The binder covers a mixed surface on a DUF1801 domain-containing protein from Gammaproteobacteria. A cluster of aromatic side chains forms the middle of the site, and around it lie a helix bearing charged residues, a glycine-rich loop and several arginines. The binder is a helical minibinder of 78 residues.

Target sequence: MSNNRINSLLEDIRHQSEERYALVQALREMIASAGDDVTEEVKYGGFLFSSQRDFAGVFSYTRHVSVELSEGARLDDPHNVLEGGGKHRRHIKLQSLADIEQKQVGEYVRAAYRHQS

Starting binder: ETLQELYEKYKDVLRKLMREFLKENKKFIKESDNDLDIPIKFLEFLKKKGMPSDAEAQVVALRIFNEFMDDIDEIKKQ

Computed backbone of the complex, before any changes:
């Protein structure tokens, strides 16, 4: 079931950039598919995904989209795509749909989901 | 209210507060290399200033934050 807040944010992003909208939609679908218990809410100005706790998010910025990994500091980074220096959070920056495969985003999303399970 | 209506209603006060945030948090901004940490700091700043902090307010605030990405980049270079 669609959330009004989710749809409102999607339309706001689409108004700003069709390209970012398409990227956001692809990432949302990938993250929601990590498990049957995944829920989504609008928080911090983006899309935050949880099961036992929050584990990932999708955030549309001016020049890129970020996949935020709530406990990304605990993940292995075999492809050297994790950015950020905080105690917990890491992110992957994406410029296009091609980056999803090129940066192995699915691998990190699945790892993040397993870590909070 | 729609997100566009909220944006139009609050954009000027949020831009003023964003400029204050940039002035007061230059060290934090310069030292941070996480996309979400700076936006979250701005949302906390707004809450301390008494601004609404619900989900829609956060979306509008981040939209304003995005208008200042060049200013943030400039601070990081200093």
């Amino acid at each position: 079931m669609s959330n009004n807040r989710i749809n409102s944010l999607l339309e706001d992003i689409r108004h700003q950039s069709e390209e970012r909208y398409a990227l956001v939609q692809a990432l949302r679908e990938m993250i929601a598919s990590a498990g049957d218990d995944v829920t989504e809410e609008v928080k911090y100005g983006g899309f935050l995904f949880s099961s036992q706790r929050d584990f990932a998010g999708v955030f549309s910025y001016t020049r890129h989209v970020s996949v935020e990994l709530s406990e990304g500091a605990r993940l292995d980074d075999p492809h050297n795509v994790l950015e950020g220096g905080g105690k917990h959070r890491r992110h992957i920056k994406l410029q296009s749909l091609a980056d999803i495969e090129q940066k192995q985003v699915g691998e990190y999303v699945r790892a993040a989901y397993r870590h909070q399970s | 209210e729609t997100l566009q209506e909220l944006y139009e209603k609050y954009k000027d006060v949020l831009r003023k507060l964003m400029r204050e945030f940039l002035k007061e948090n230059k060290k934090f901004i310069k030292e941070s290399d996480n996309d979400l940490d700076i936006p979250i700091k701005f949302l906390e700043f707004l809450k301390k200033k008494g601004m609404p902090s619900d989900a829609e307010a956060q979306v509008v605030a981040l939209r304003i934050f995005n208008e200042f990405m060049d200013d943030i980049d400039e601070i990081k270079k200093q």

At the start, the binder's second helix lies against target Tyr44, Phe59 and Tyr61, and the loop before it reaches target Gly84, Gly85 and Arg89. The third helix runs from target Arg5 and Asp12 across to the segment from Ser60 to Arg63. All structures and effects described here come from computation, not from experiment. Each mutant is made from, and compared with, the working design, meaning the best binder up to that point.

## Mutant 1: Pro39

It seems that tyrosine in place of Pro39, introduced into the starting binder, is favorable to predicted binding. The proline, in the second helix, rests against target Tyr61. The tyrosine instead lies against target Tyr44 and hydrogen-bonds to its backbone, while binder Phe65 picks up a contact with Tyr61. Binder Asp35 loses its hydrogen bonds to target His64 and Ser66. The gain may reflect both the aromatic packing and the removal of a proline from a helix. Tyr39 is carried forward.

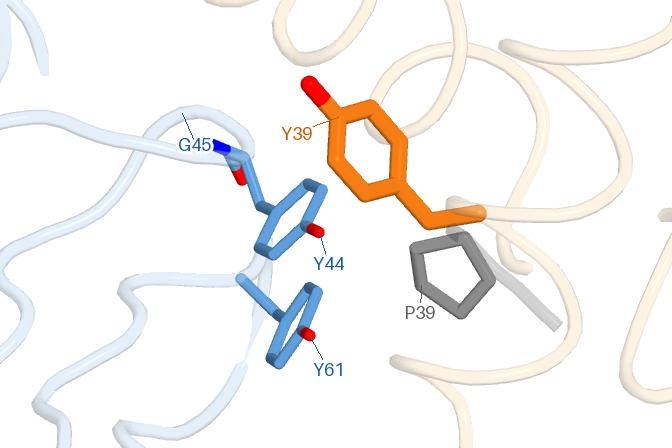
Tyrosine in place of Pro39, with the old side chain gray, the new one orange, and target Tyr44, Gly45 and Tyr61 blue. In every panel, a dashed line is a polar contact in that particular model; only those that persist from model to model count as bonds in the text.

## Mutant 2: Asp33, Arg63 and Asn66

The binder with serine in place of Asp33, histidine in place of Arg63 and leucine in place of Asn66 is a far weaker predicted hit than the working design. It adopts a different pose. Ser33 lets go of the target's glycine-rich loop, and His63 touches target Tyr61 instead of pairing with target Asp12. Leu66 only grazes target Arg89, whereas the asparagine hydrogen-bonds to the backbone of target Ser60 and Thr62. The loss cannot be assigned to any one substitution.

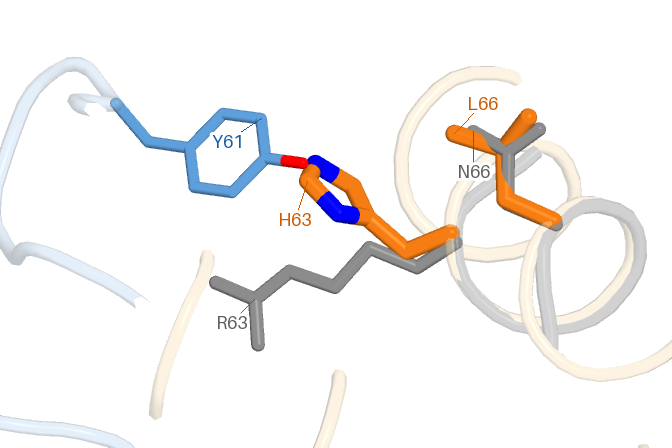
Leucine in place of Asn66 and histidine in place of Arg63 near target Tyr61, with the old binder laid onto the new pose.

## Mutant 3: Asn34

With histidine in place of Asn34, predicted affinity shows a steep decline from the working design. This loop asparagine hydrogen-bonds to target Glu68 and leans on target His91. Histidine keeps both contacts and adds a hydrogen bond to His91, although binder Phe65 leaves target Tyr61. These small shifts do not explain so large a drop.

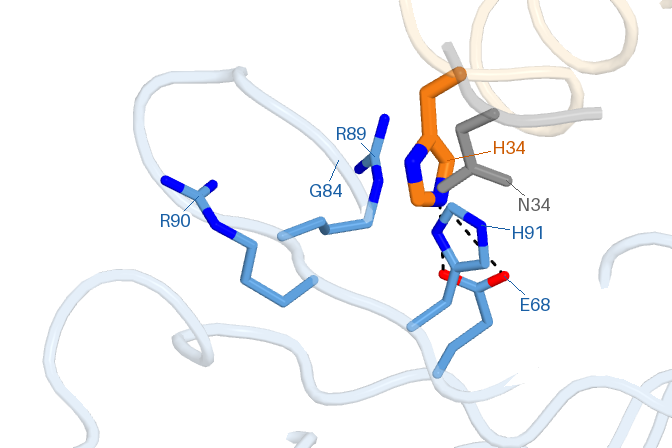
Histidine in place of Asn34, with target Glu68, Arg89 and His91.

## Mutant 4: Ile40

Tyrosine in place of Ile40 appears unfavorable to the working design's predicted binding. From the second helix, isoleucine touches target Tyr44, and tyrosine reaches both Tyr44 and target Arg89. Binder Gln58 also gains packing against Tyr44, but binder Asp35 parts from target Tyr61. The larger ring may shift the helix enough to outweigh its added contacts.

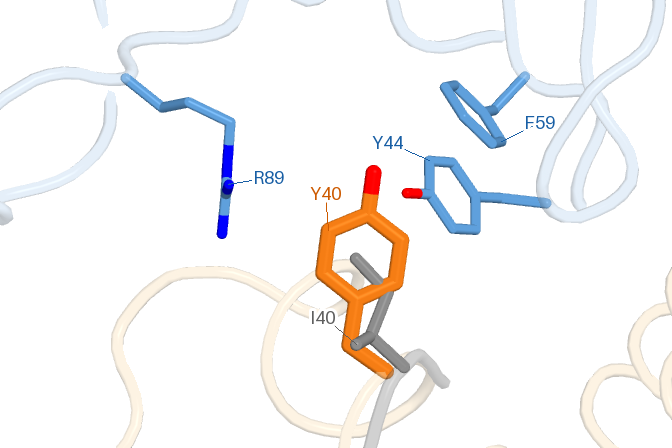
Tyrosine in place of Ile40, with target Tyr44, Phe59 and Arg89.

## Mutant 5: Asn66

The binder with tyrosine in place of Asn66 is predicted to be a much weaker hit than the working design. Asn66, in the third helix, sits against target Tyr61 and hydrogen-bonds to the main chain on either side of it, at Ser60 and Thr62. The mutant cannot be placed reliably on the target. A compact amide can both donate to and accept from an exposed backbone, and a bulky ring probably cannot reproduce that fit.

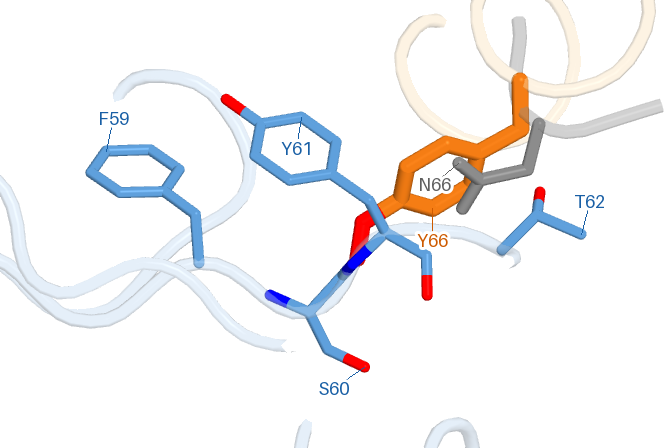
Tyrosine in place of Asn66, with target Phe59, Ser60, Tyr61 and Thr62.

## Mutant 6: Leu36, Val59 and Asn66

With asparagine in place of Leu36, serine in place of Val59 and histidine in place of Asn66, computed affinity falls far below that of the working design. No dependable binding mode emerges. In the working design, Leu36 nestles against target Phe59, Glu68 and Arg89, and Val59 covers target Leu9. Polar replacements plausibly weaken this packing, but their cost cannot be separated from that of losing Asn66.

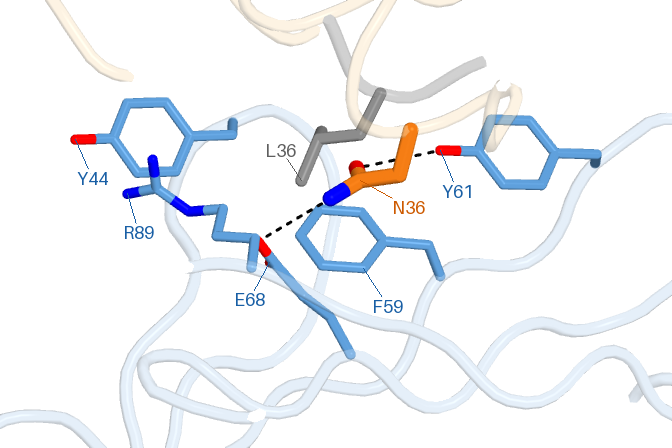
Asparagine in place of Leu36, with target Tyr44, Phe59, Tyr61, Glu68 and Arg89.

## Mutant 7: Glu56, Asn66 and Met69

It seems that aspartate in place of Glu56, threonine in place of Asn66 and arginine in place of Met69 are together highly unfavorable to predicted binding. All lie in the third helix, where Glu56 forms a salt bridge with target Arg5 and Met69 touches target Thr62. The mutant's position on the target is uncertain. A shorter acid might reach Arg5 poorly and the new arginine might repel target Arg63, but neither idea is tested alone.

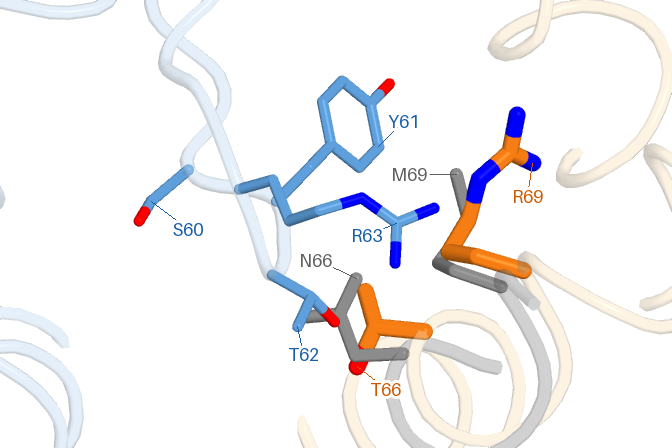
Threonine in place of Asn66 and arginine in place of Met69, with target Ser60, Tyr61, Thr62 and Arg63.

## Mutant 8: Asn66

The binder with only threonine in place of Asn66 is a far weaker predicted hit than the working design. It too lacks a trustworthy pose, so this substitution alone could account for the previous result. Threonine is polar, but it is shorter than asparagine and branches near the backbone. The position appears to need the amide's reach and geometry as well as its polarity.

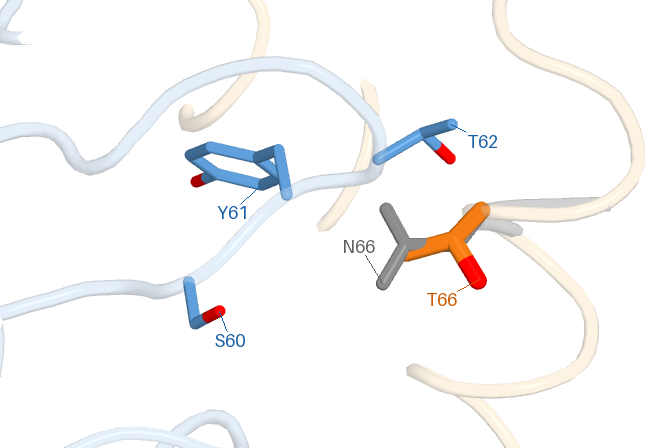
Threonine in place of Asn66, laid onto the earlier design's pose beside target Ser60, Tyr61 and Thr62.

## Mutant 9: Asp33

With asparagine in place of Asp33, modelled affinity declines from the working design. The loop aspartate touches target Gly84 and hydrogen-bonds to the backbone of target Gly85. Asparagine touches both glycines but loses that bond, and binder Asp35 slips off target Tyr61. Glycine-rich loops often expose backbone NH groups, which may suit a carboxylate better than a neutral amide.

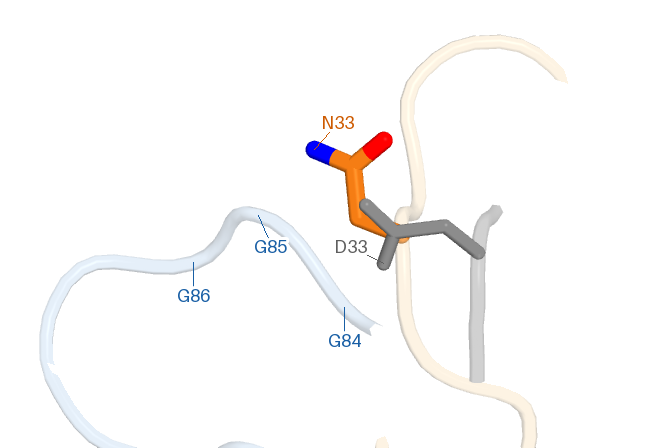
Asparagine in place of Asp33, with target Gly84, Gly85 and Gly86.

## Mutant 10: Asp33, Asp35 and Gln58

Leucine in place of Asp33, leucine in place of Asp35 and tyrosine in place of Gln58 together appear very unfavorable to predicted binding. The modelled complex is too uncertain to read. The substitutions remove the side chains that hydrogen-bond to the backbone of target Gly85 and Tyr44, and they alter a contact with target Tyr61. Losing those bonds is a plausible cause, but this mutant does not rank the individual changes.

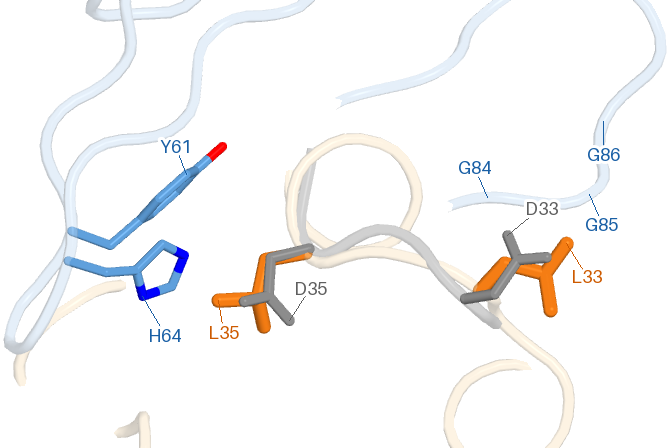
Leucines in place of Asp33 and Asp35, laid onto the earlier design's pose near target Tyr61, His64 and Gly84 to Gly86.

## Mutant 11: Arg63

The binder with lysine in place of Arg63 is predicted to be a hit comparable to the working design. Lysine preserves the salt bridge from the third helix to target Asp12 and also packs against that residue. Either positive side chain seems adequate, and the working design keeps its arginine.

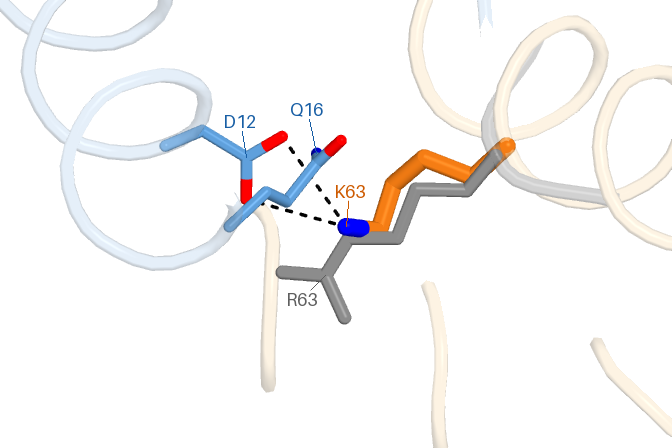
Lysine in place of binder Arg63, with target Asp12 and Gln16.

## Mutant 12: Leu3

With glutamate in place of Leu3, predicted affinity drops sharply from the working design. Leucine links the binder's first helix to target Ser8 and Asp12, whereas glutamate makes no lasting contact. Lost packing, perhaps compounded by repulsion from target Asp12, would explain why this peripheral position matters so much.

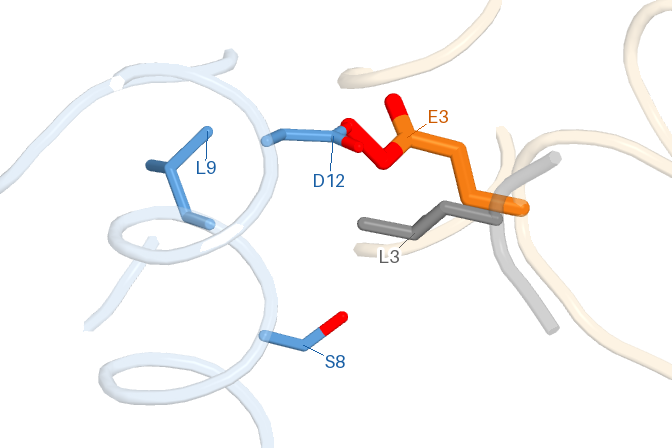
Glutamate in place of Leu3, with target Ser8, Leu9 and Asp12.

## Mutant 13: Asp12

It seems that lysine in place of the binder's own Asp12 is inconsequential for predicted binding. Neither side chain at this first-helix position engages the target consistently, which probably explains why a full charge reversal is tolerated. The substitution is not kept.

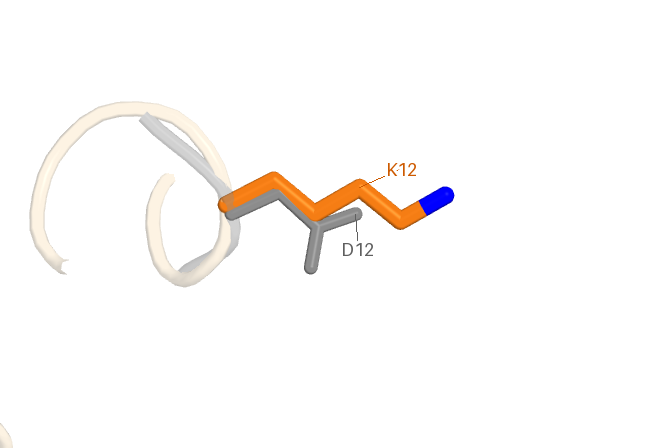
Lysine in place of binder Asp12, with no target residue close enough to be drawn.

## Mutant 14: Asp37

The binder with tyrosine in place of Asp37 is a weaker predicted hit than the working design. The aspartate, in the second helix, forms a salt bridge with target Arg89. Tyrosine merely lies against that arginine, and binder Leu36 loses its own contact with it. Charge pairing appears to be worth more here than ring packing.

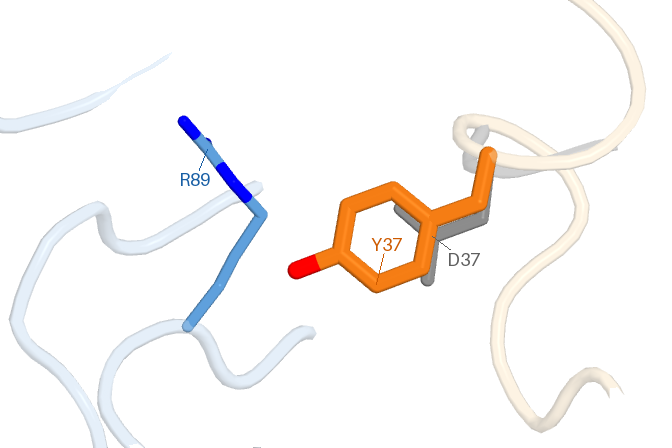
Tyrosine in place of Asp37, with target Arg89.

## Mutant 15: Asp35

With leucine in place of Asp35, computed affinity improves over the working design. Both residues rest on target Tyr61 from the start of the second helix, but an uncharged side chain probably costs less to shield from water against that ring. Binder Met69 gains a contact with target Arg63, while binder Tyr39 loses its hydrogen bond to target Tyr44. Leu35 is carried forward. Its presence in mutant 10 shows how a combination can hide a useful substitution.

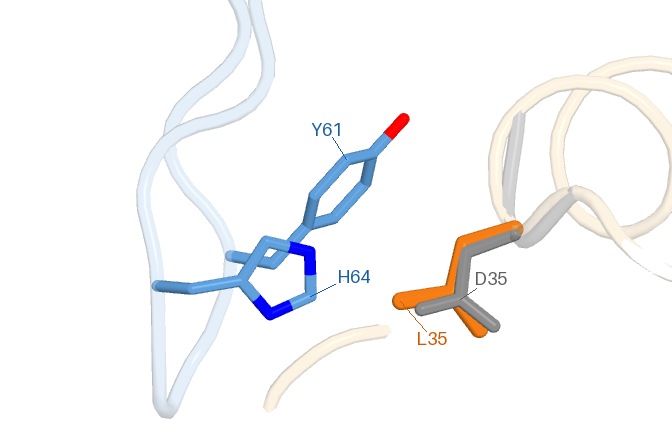
Leucine in place of Asp35, with target Tyr61 and His64.

## Mutant 16: Asn34

Histidine in place of Asn34, now next to Leu35, appears unfavorable to predicted binding. The histidine retains a hydrogen bond to target His91, adds others to the backbone of target Gly85 and Arg89, and packs more widely. However, it gives up the bond to target Glu68, and binder Glu56 loses packing against target Arg5. Because histidine keeps the Glu68 bond in mutant 3 and still fares badly, the contacts offer no common explanation.

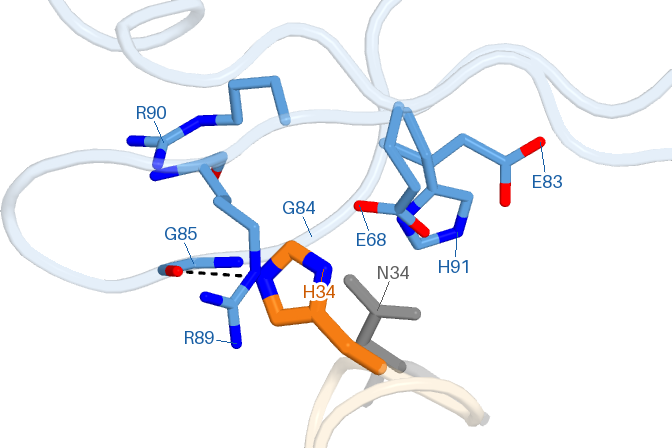
Histidine in place of Asn34, with target Glu68, Gly85, Arg89, Arg90 and His91.

## Mutant 17: Leu62, Arg63 and Met69

The binder with lysine in place of Leu62, lysine in place of Arg63 and glutamate in place of Met69 is a stronger predicted hit than the working design. Along the third helix, Lys62 keeps leucine's contacts with target Gly45 and Tyr61 and adds a hydrogen bond to the backbone of target Ser60. Lys63 maintains the salt bridge to target Asp12. Glu69 lies against target Tyr61 and Thr62 and hydrogen-bonds to the latter's side chain and backbone.

In exchange, binder Phe65 leaves target Tyr61, binder Asn66 loses its side-chain bond to target Thr62, and binder Asp73 no longer pairs with target Arg63. Lys63 alone makes little difference in mutant 11, so the new hydrogen bonds are a likely source of the gain, though neither Lys62 nor Glu69 is isolated. All three substitutions are carried forward.

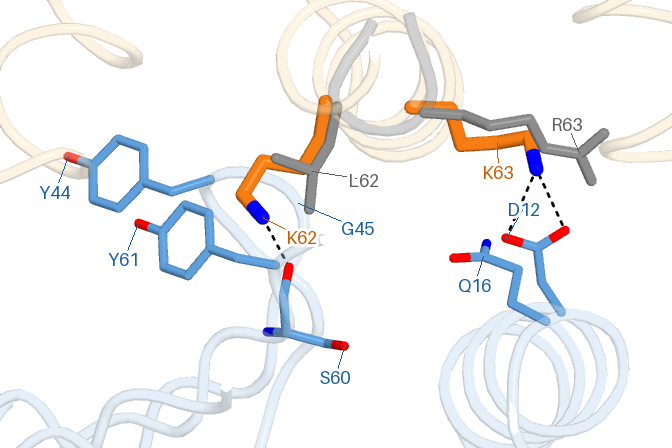
Lysines in place of Leu62 and Arg63, with target Asp12, Gly45, Ser60 and Tyr61.

## Mutant 18: Gln4, Asn34 and Lys62

With tyrosine in place of Gln4, aspartate in place of Asn34 and phenylalanine in place of Lys62, predicted affinity declines from the working design. Position 4 has no persistent target contact either way. Asp34 gains a salt bridge with target Arg89 but brings a negative charge close to target Glu68, which asparagine hydrogen-bonds to. Phe62 packs more broadly but cannot bond to the backbone of target Ser60, and binder Ile40 and Glu69 lose some of their packing. The repulsion, the missing bonds or both may be responsible.

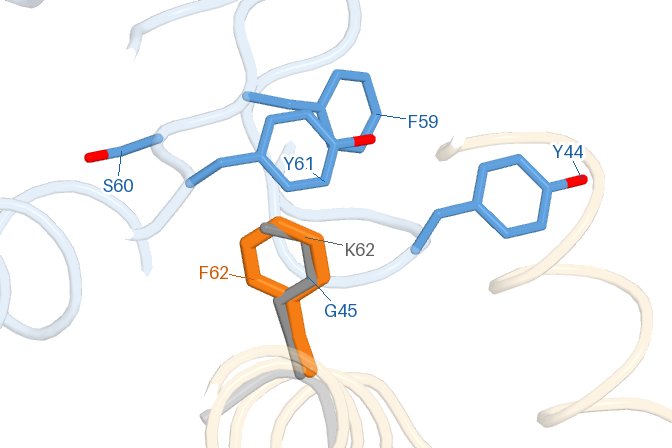
Phenylalanine in place of Lys62, with target Gly45, Phe59, Ser60 and Tyr61.

## Mutant 19: Leu35

It seems that glutamine in place of Leu35 is inconsequential for the working design's predicted binding. Glutamine still rests on target Tyr61, and binder Asp73 regains its salt bridge with target Arg63. This suggests that the earlier gain at position 35 owes more to removing aspartate than to adding a hydrophobic group. Leu35 stays.

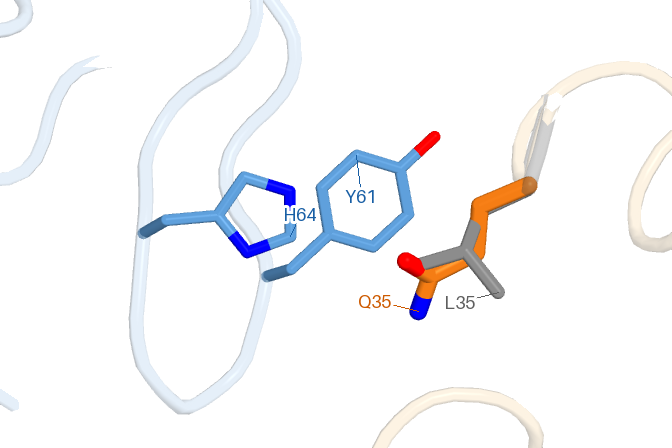
Glutamine in place of Leu35, with target Tyr61 and His64.

## What the predictions favor

The best design overall is mutant 17, which is predicted to bind far better than the starting binder, with a confidently modelled interface. It differs from the start by Leu35, Tyr39, Lys62, Lys63 and Glu69.

Final binder: ETLQELYEKYKDVLRKLMREFLKENKKFIKESDNLLDIYIKFLEFLKKKGMPSDAEAQVVAKKIFNEFEDDIDEIKKQ

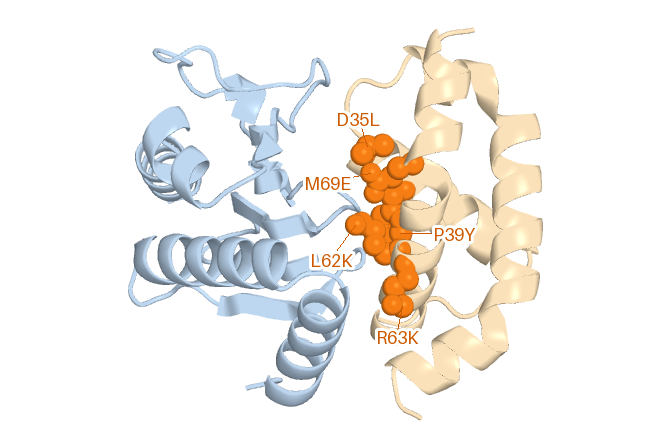
The whole final complex, with the target pale blue, the binder pale orange and the side chains that differ from the start as orange spheres.

Over the target's aromatic cluster, the predictions favor uncharged binder side chains: leucine or glutamine at 35 against Tyr61, leucine at 36 against Phe59, and tyrosine at 39 with isoleucine at 40 against Tyr44. Binder Leu3 and Val59 extend the packing to the target's helix.

They also favor well-fitted hydrogen bonds to exposed target backbone. Binder Asn66 is the clearest case, since every mutant lacking it fares far worse. Binder Asp33 serves the glycine-rich loop, and Lys62 and Glu69, introduced together, engage target Ser60 and Thr62. Around these, the favored design matches charges, with acids at 37, 56 and 70 facing target Arg89, Arg5 and Arg63, and lysine or arginine at 63 facing target Asp12.

On the binder, the predictions argue against replacing Asn66, neutralizing Asp33, or using glutamate at 3, histidine at 34, aspartate at 35 or tyrosine at 37 or 40. A larger side chain that touches more of this target often lowers predicted affinity, so added contact alone is a poor guide.